The binder covers a patch of helix, neighbouring strand and loop on an antibiotic biosynthesis monooxygenase from Pseudomonadota, a surface where aromatic side chains lie among charged ones. The binder is a nanobody, and residues are numbered sequentially along each chain shown, not by an antibody scheme.

Target, possibly one domain of the protein: MIHAHPGRQEDAFQAIQEVVHYVARTKPGFLWSNLAKSTDGKTVVNIEAISGAGKVDEFFSDPVFVEKFRKLDAVSTSEFHTYQVDDLVLPGLPAA

Starting nanobody: EVQLVESGGGLVQAGGSLRLSCVASGITIGRNILAWYRQPPGNERDWVATIFRGNTFYADSVKGRFTVSRDNAKNTLYLQMNSLEPEDTATYYCWDANYDIWGQGTLVTVSS

All structures and changes in binding here are computed from predicted interfaces, not measured. Each mutant is made from the running best and compared with it, beginning with the starting nanobody.

What does F57L/N98Y do? Binder Phe57, in CDR2, lies against the target's Asp57, Phe60 and Phe80, while Asn98, in CDR3, touches the target's Arg70.

Result: The mutant ranks far worse, with no reliable placement on the target. Leucine may be a poor substitute for a flat ring among aromatics, though either replacement could be responsible.

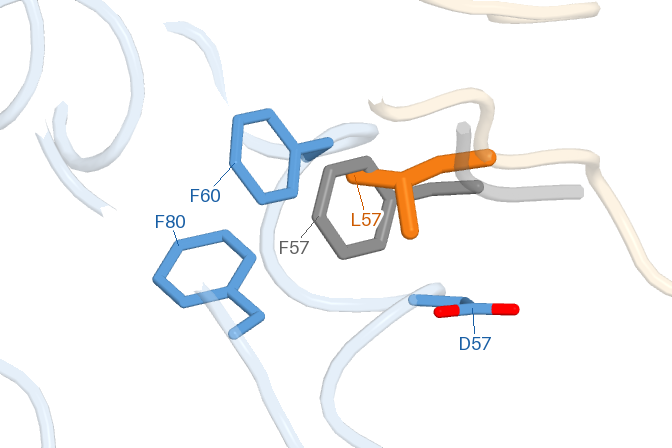
F57L beside target Asp57, Phe60 and Phe80, with the old side chain gray, the new one orange and target residues blue. In every panel, a dashed line is a polar contact in that particular model; the text counts only contacts that most of the models share.

How does T50M/N98Y fare? Binder Thr50, in CDR2, rests on the target's Phe60, and Asn98 meets the target's Arg70.

Result: The predicted effect is strongly negative, and the binding position is uncertain. The longer methionine might crowd Phe60, but its effect cannot be separated from that of N98Y.

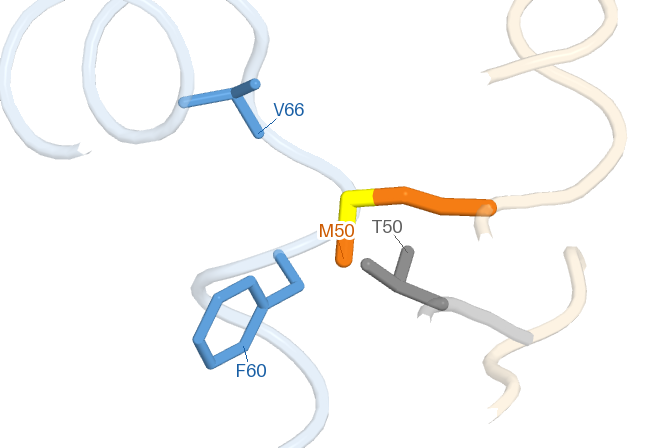
T50M with target Phe60 and Val66.

What follows from R53G/F57N? In CDR2, Arg53 forms a salt bridge with the target's Asp73 and touches Thr77, while Phe57 contacts the target's Phe60, Phe80 and Asp57.

Result: The pair is expected to hurt badly, and no dependable complex emerges. Giving up a charge pair and an aromatic surface together plausibly removes too much support.

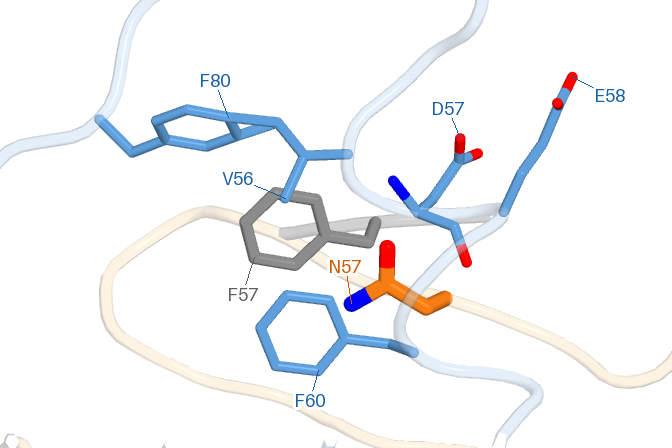
F57N near target Asp57, Phe60 and Phe80.

What about N55T/F57W? Binder Asn55, in CDR2, only grazes the target's Ser78 and Phe80, and Phe57 sits against Phe80, Phe60 and Asp57 of the target.

Result: This mutant ranks much lower and has no trustworthy docking. Tryptophan keeps the aromatic character but may be too bulky; threonine's part is unknown.

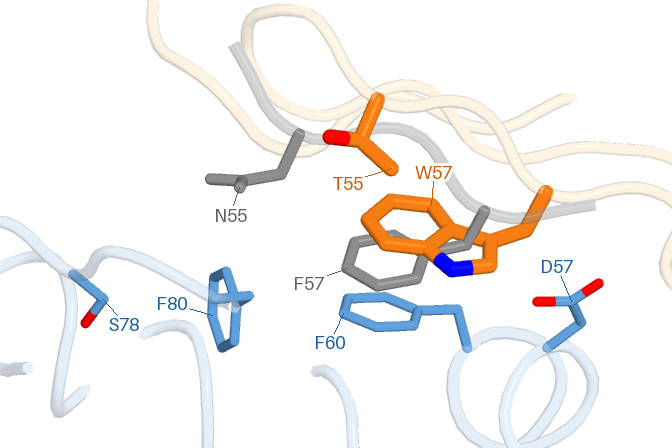
F57W and N55T with target Asp57, Phe60, Ser78 and Phe80.

How does F52L/N55Y compare? Binder Phe52, in CDR2, contacts the target's Phe60, Phe69 and Phe80, while Asn55 scarcely reaches the target's Ser78 and Phe80.

Result: It ranks far better and becomes the running best. Leu52 keeps the same partners, and Tyr55 lies against target Glu79 and Phe80, hydrogen bonding to the Phe80 backbone. Binder Ile33 loses touch with target Phe69. The tyrosine's added reach is a likely source of the gain, although the replacements are not tested apart.

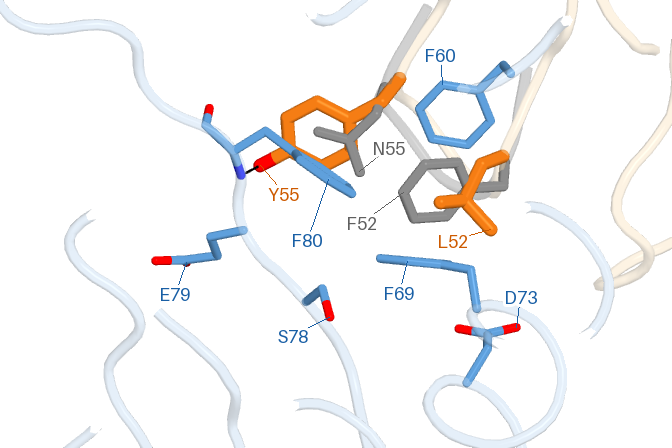
F52L and N55Y with target Phe60, Phe69, Glu79 and Phe80.

What happens with L52Y/Y99D? Binder Leu52 sits among the target's Phe60, Phe69 and Phe80, and Tyr99, in CDR3, has no lasting contact with the target.

Result: The predicted effect is positive, and both replacements are carried forward. Tyr52 leaves Phe60 but packs against target Phe69, Asp73, Ser78 and Phe80, hydrogen bonding to Asp73 and the Ser78 backbone. Binder Arg53 gains a hydrogen bond to target Thr77, and Ile33 trades target Val66 for Phe69. Asp99 makes no steady contact, so the likelier cause is tyrosine, whose ring and hydroxyl suit a spot where nonpolar and polar groups meet.

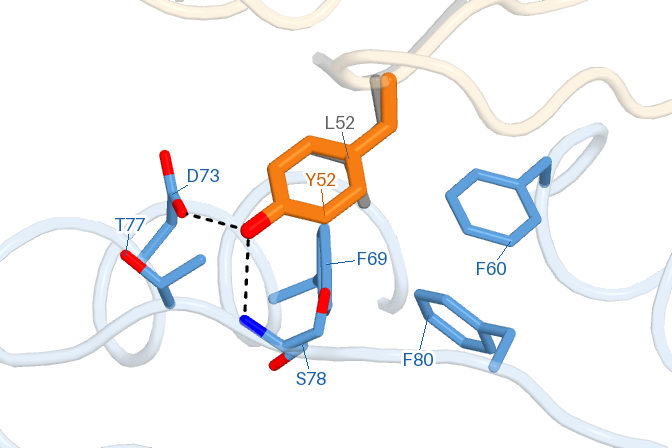
L52Y among target Phe69, Asp73, Ser78 and Phe80.

Where does R31S/Y55L land? Binder Arg31, in CDR1, brushes the target's Asp73 and Thr77. Tyr55 rests on the target's Glu79 and Phe80 and bonds to the Phe80 backbone.

Result: It lands far lower in the ranking. Ser31 merely skims Asp73, and Leu55 retains Phe80 but loses Glu79 and the hydrogen bond. Leucine probably covers this strand end less well, and removing a positive charge near Asp73 may add to the cost.

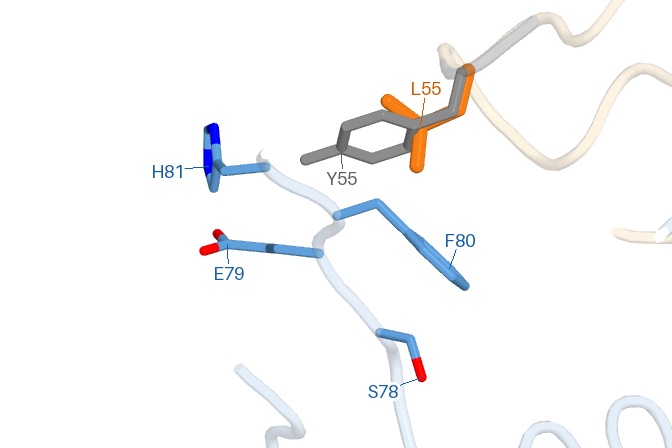
Y55L beside target Glu79 and Phe80.

What comes of Y52F/Y55F, which removes the hydroxyl from each ring? Binder Tyr52 hydrogen bonds to the target's Asp73 and Ser78 backbone, and Tyr55 to its Phe80 backbone.

Result: The change is expected to hurt greatly. Those bonds vanish, and Phe52 touches only Phe69 and Asp73 of the target, while Phe55 stays on Glu79 and Phe80. Binder Arg53 loses target Thr77, and Ile33 regains target Val66. At least one hydroxyl evidently matters, perhaps by holding CDR2 against the strand.

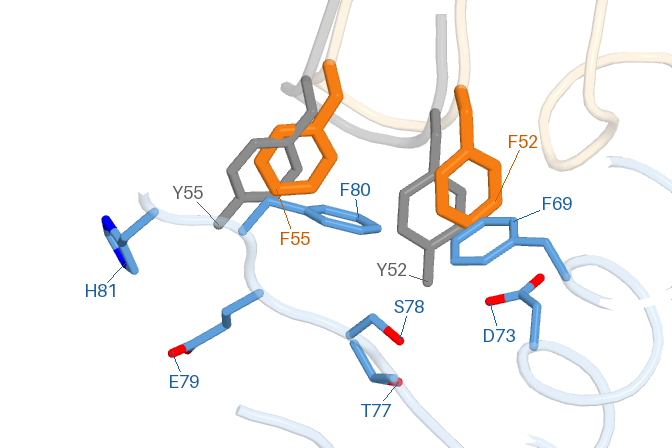
Y52F and Y55F with target Phe69, Asp73, Ser78, Glu79 and Phe80.

How does I33F/Y55F/D100N rank? Binder Ile33, in CDR1, meets the target's Phe69 and Arg70, and Tyr55 engages its Glu79 and Phe80. Asp100, in CDR3, has no steady partner on the target.

Result: Much worse, and the model cannot settle on a complex. A ring at position 33 may be too large beside the helix, and Phe55 lacks the hydroxyl, but no single cause is established.

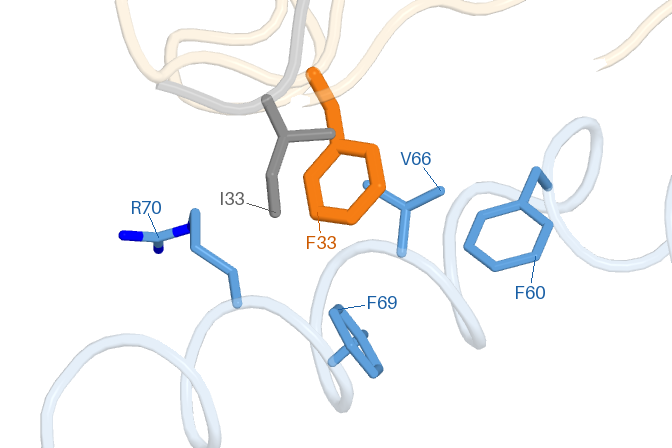
I33F near target Phe60, Val66, Phe69 and Arg70.

What is the effect of R53S/F57V? Binder Arg53 pairs with the target's Asp73 and hydrogen bonds to its Thr77, while Phe57 contacts target Asp57, Phe60 and Phe80.

Result: The predicted effect is heavily negative, leaving the binder's placement in doubt. Serine cannot form the salt bridge, and valine probably fills too little of the ring's space.

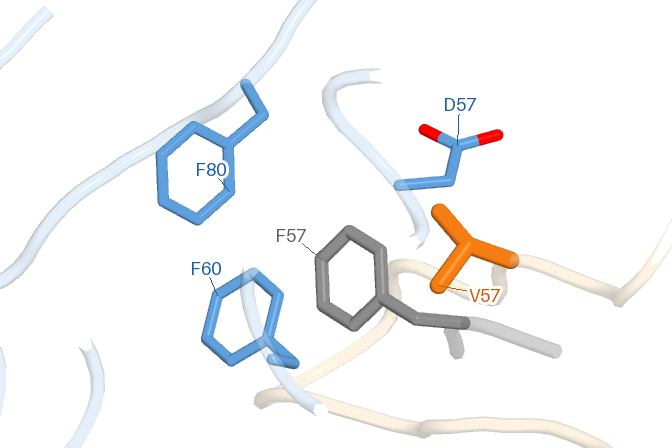
F57V with target Asp57, Phe60 and Phe80.

What does Y52F/Y55I/F57I bring? These CDR2 rings all touch the target's Phe80. Tyr52 also bonds to target Asp73 and Ser78, Tyr55 reaches Glu79, and Phe57 reaches Asp57 and Phe60.

Result: The mutant ranks far lower, without a credible binding position. Losing hydroxyls and aromatic surface around Phe80 all at once is a plausible explanation.

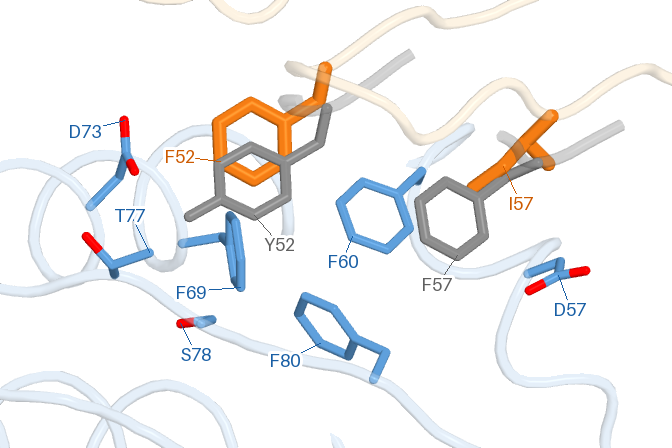
Y52F and F57I with target Phe60, Phe69, Asp73, Ser78 and Phe80.

And T50V/Y52F/W95Y? Binder Thr50 touches the target's Phe60, Tyr52 bonds to its Asp73 and Ser78, and Trp95, in CDR3, rests on its Val66.

Result: Together they are expected to hurt severely, and no firm arrangement is predicted. Each replacement looks conservative, yet between them they remove the hydroxyls at 50 and 52 and shrink the ring at 95, any of which could matter.

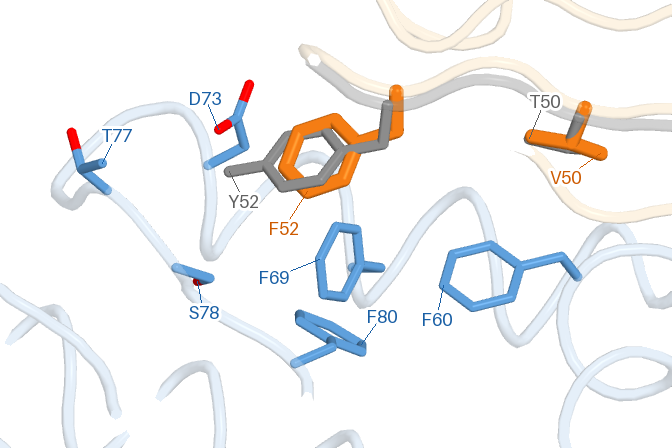
Y52F and T50V with target Phe60, Phe69, Asp73 and Ser78.

How does F57N/N98Y turn out? Binder Phe57 still lies against the target's Asp57, Phe60 and Phe80, and Asn98 against its Arg70.

Result: It ranks far worse, and its docking is unreliable. A small polar amide seems ill suited to the target's phenylalanines, though N98Y again accompanies the change.

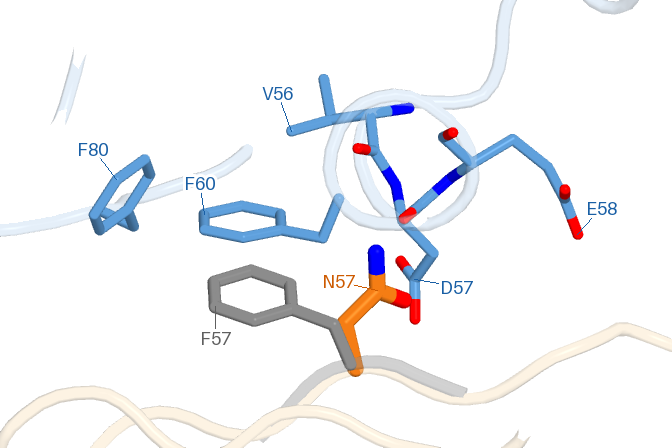
F57N laid onto the earlier design's pose, near target Asp57, Phe60 and Phe80.

What if a hydroxyl shifts between neighbours, as in F57Y/Y58F? Binder Phe57 contacts the target's Asp57, Phe60 and Phe80, while Tyr58, also in CDR2, hydrogen bonds through its backbone to target Asp57.

Result: The predicted effect is large and negative. Phe58 preserves the backbone bond, but Tyr57 loses Phe80 while keeping Asp57 and Phe60. This suggests that even an added hydroxyl disturbs the fit at 57, although an effect of F58 is not excluded.

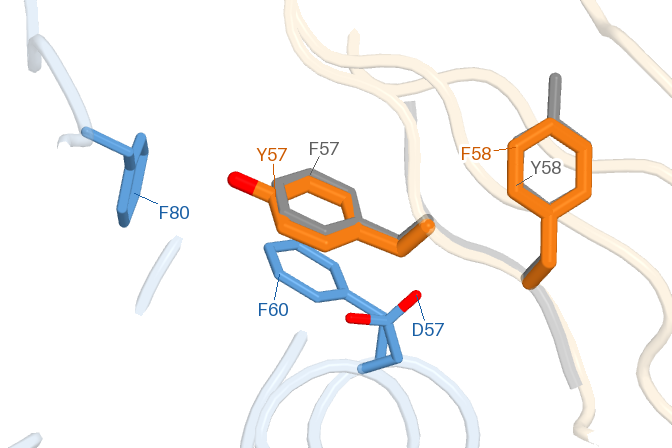
F57Y and Y58F with target Asp57, Phe60 and Phe80.

What does A59E/N98Y/D100N do? Binder Ala59, in CDR2, hardly touches the target's Glu58, Asn98 contacts its Arg70, and Asp100 makes no steady contact.

Result: The mutant ranks higher and becomes the running best with all three replacements. Tyr98 keeps Arg70 and adds a hydrogen bond to target Asp73, which binder Asn32 now also touches and bonds to. Glu59 remains marginal and Asn100 has no steady partner, so tyrosine's reach to Asp73 is the most visible explanation, though it is not isolated. The earlier losses involving N98Y may therefore owe more to the accompanying replacements at 50 and 57.

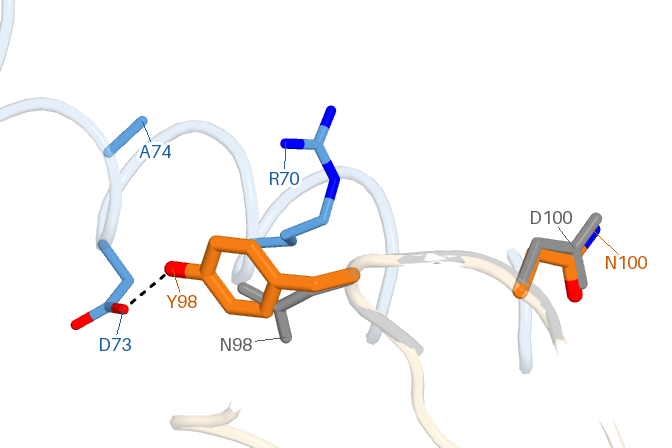
N98Y and D100N with target Arg70, Asp73 and Ala74.

How do the histidines of F57H/Y98H fare? Binder Phe57 lies on the target's Asp57, Phe60 and Phe80, and Tyr98 rests on its Arg70 while bonding to Asp73.

Result: They are expected to hurt a great deal, and the complex is no longer predicted with confidence. Histidine's smaller, more polar ring may neither match the packing at 57 nor reach Asp73 from 98.

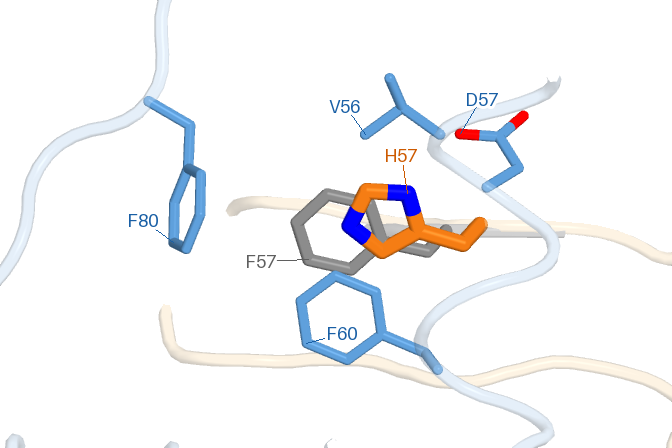
F57H near target Asp57, Phe60 and Phe80.

What changes with N32K/Y58M? Binder Asn32, in CDR1, touches and hydrogen bonds to the target's Asp73, and the Tyr58 backbone bonds to target Asp57.

Result: This pair ranks worse. Met58 keeps the backbone bond, but Lys32 finds no steady contact despite its complementary charge. The short amide probably fits beside Asp73 better than a long, flexible lysine, though methionine may share the cost.

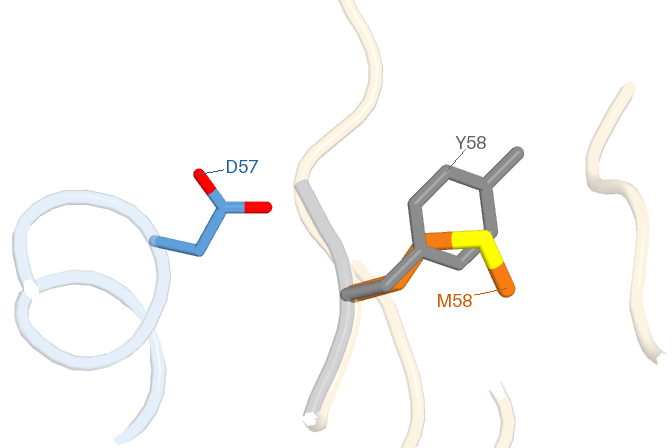
Y58M beside target Asp57.

Where does Y52M/E59A/Y98D leave the design? Binder Tyr52 and Tyr98 each bond to the target's Asp73, with Tyr52 also bonding to the Ser78 backbone and Tyr98 touching Arg70. Glu59 just grazes target Glu58.

Result: It ranks much lower. Met52 contacts only target Phe69 and Phe80, Asp98 keeps Arg70 alone, and Ala59 stays marginal. Binder Asn32 loses Asp73 and Ile33 loses Phe69. Tyr55 recovers its bond to the target's Phe80 backbone, which the running best lacks, but this does not compensate. The likely cause is the dismantled network around Asp73, perhaps worsened by a new negative charge nearby.

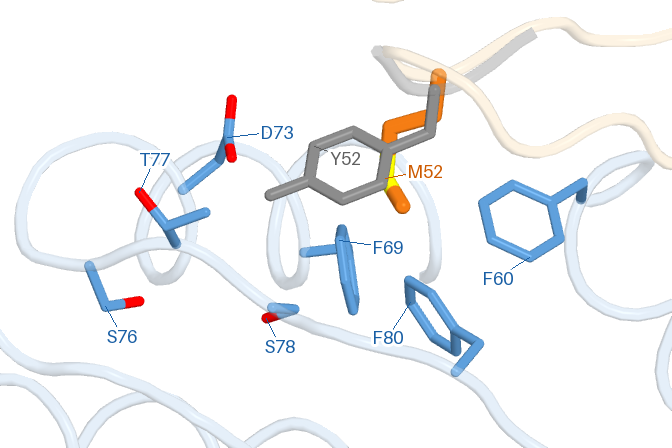
Y52M among target Phe69, Asp73, Ser78 and Phe80.

The best design overall carries F52Y/N55Y/A59E/N98Y/Y99D/D100N. It ranks far better than the start, and its interface is predicted with confidence.

Final nanobody: EVQLVESGGGLVQAGGSLRLSCVASGITIGRNILAWYRQPPGNERDWVATIYRGYTFYEDSVKGRFTVSRDNAKNTLYLQMNSLEPEDTATYYCWDAYDNIWGQGTLVTVSS

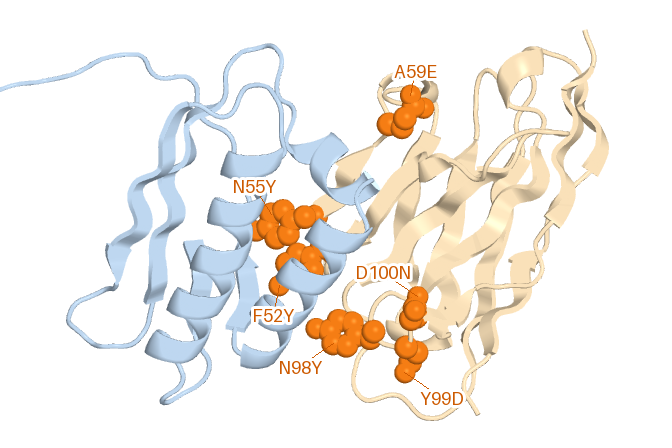
The whole final complex, with the target pale blue, the binder pale orange and side chains that differ from the start as orange spheres.

What does this target want from a binder? The predictions favor aromatic packing around its Phe60, Phe69 and Phe80, together with well-placed polar partners for its Asp73. Binder Tyr52 supplies both and also bonds to the target's Ser78 backbone. Arg53, Asn32 and Tyr98 complete the group around Asp73, while tyrosine at 55 covers target Glu79 and Phe80. Position 57 appears to need phenylalanine: every mutant altering it ranks far lower, although each carries another replacement too.

The modelled interface also rests on compact binder side chains, Ile33 against target Phe69 and Arg70 and Thr50 against Phe60, and on Trp95 over target Val66. From the framework, Trp47 covers target Asp57, Glu58, Phe60 and Ser61, and Lys63 and Asp60 form salt bridges with target Asp57 and Lys55, respectively. Binder position 58 contributes through its backbone, and the contacts show no clear role for 59, 99 or 100.

The predictions argue against stripping the hydroxyls from 52 and 55, shortening Arg53, enlarging 33 or 50, or disturbing the hydrogen bonds to Asp73, with the caution that all these lessons come from combined replacements.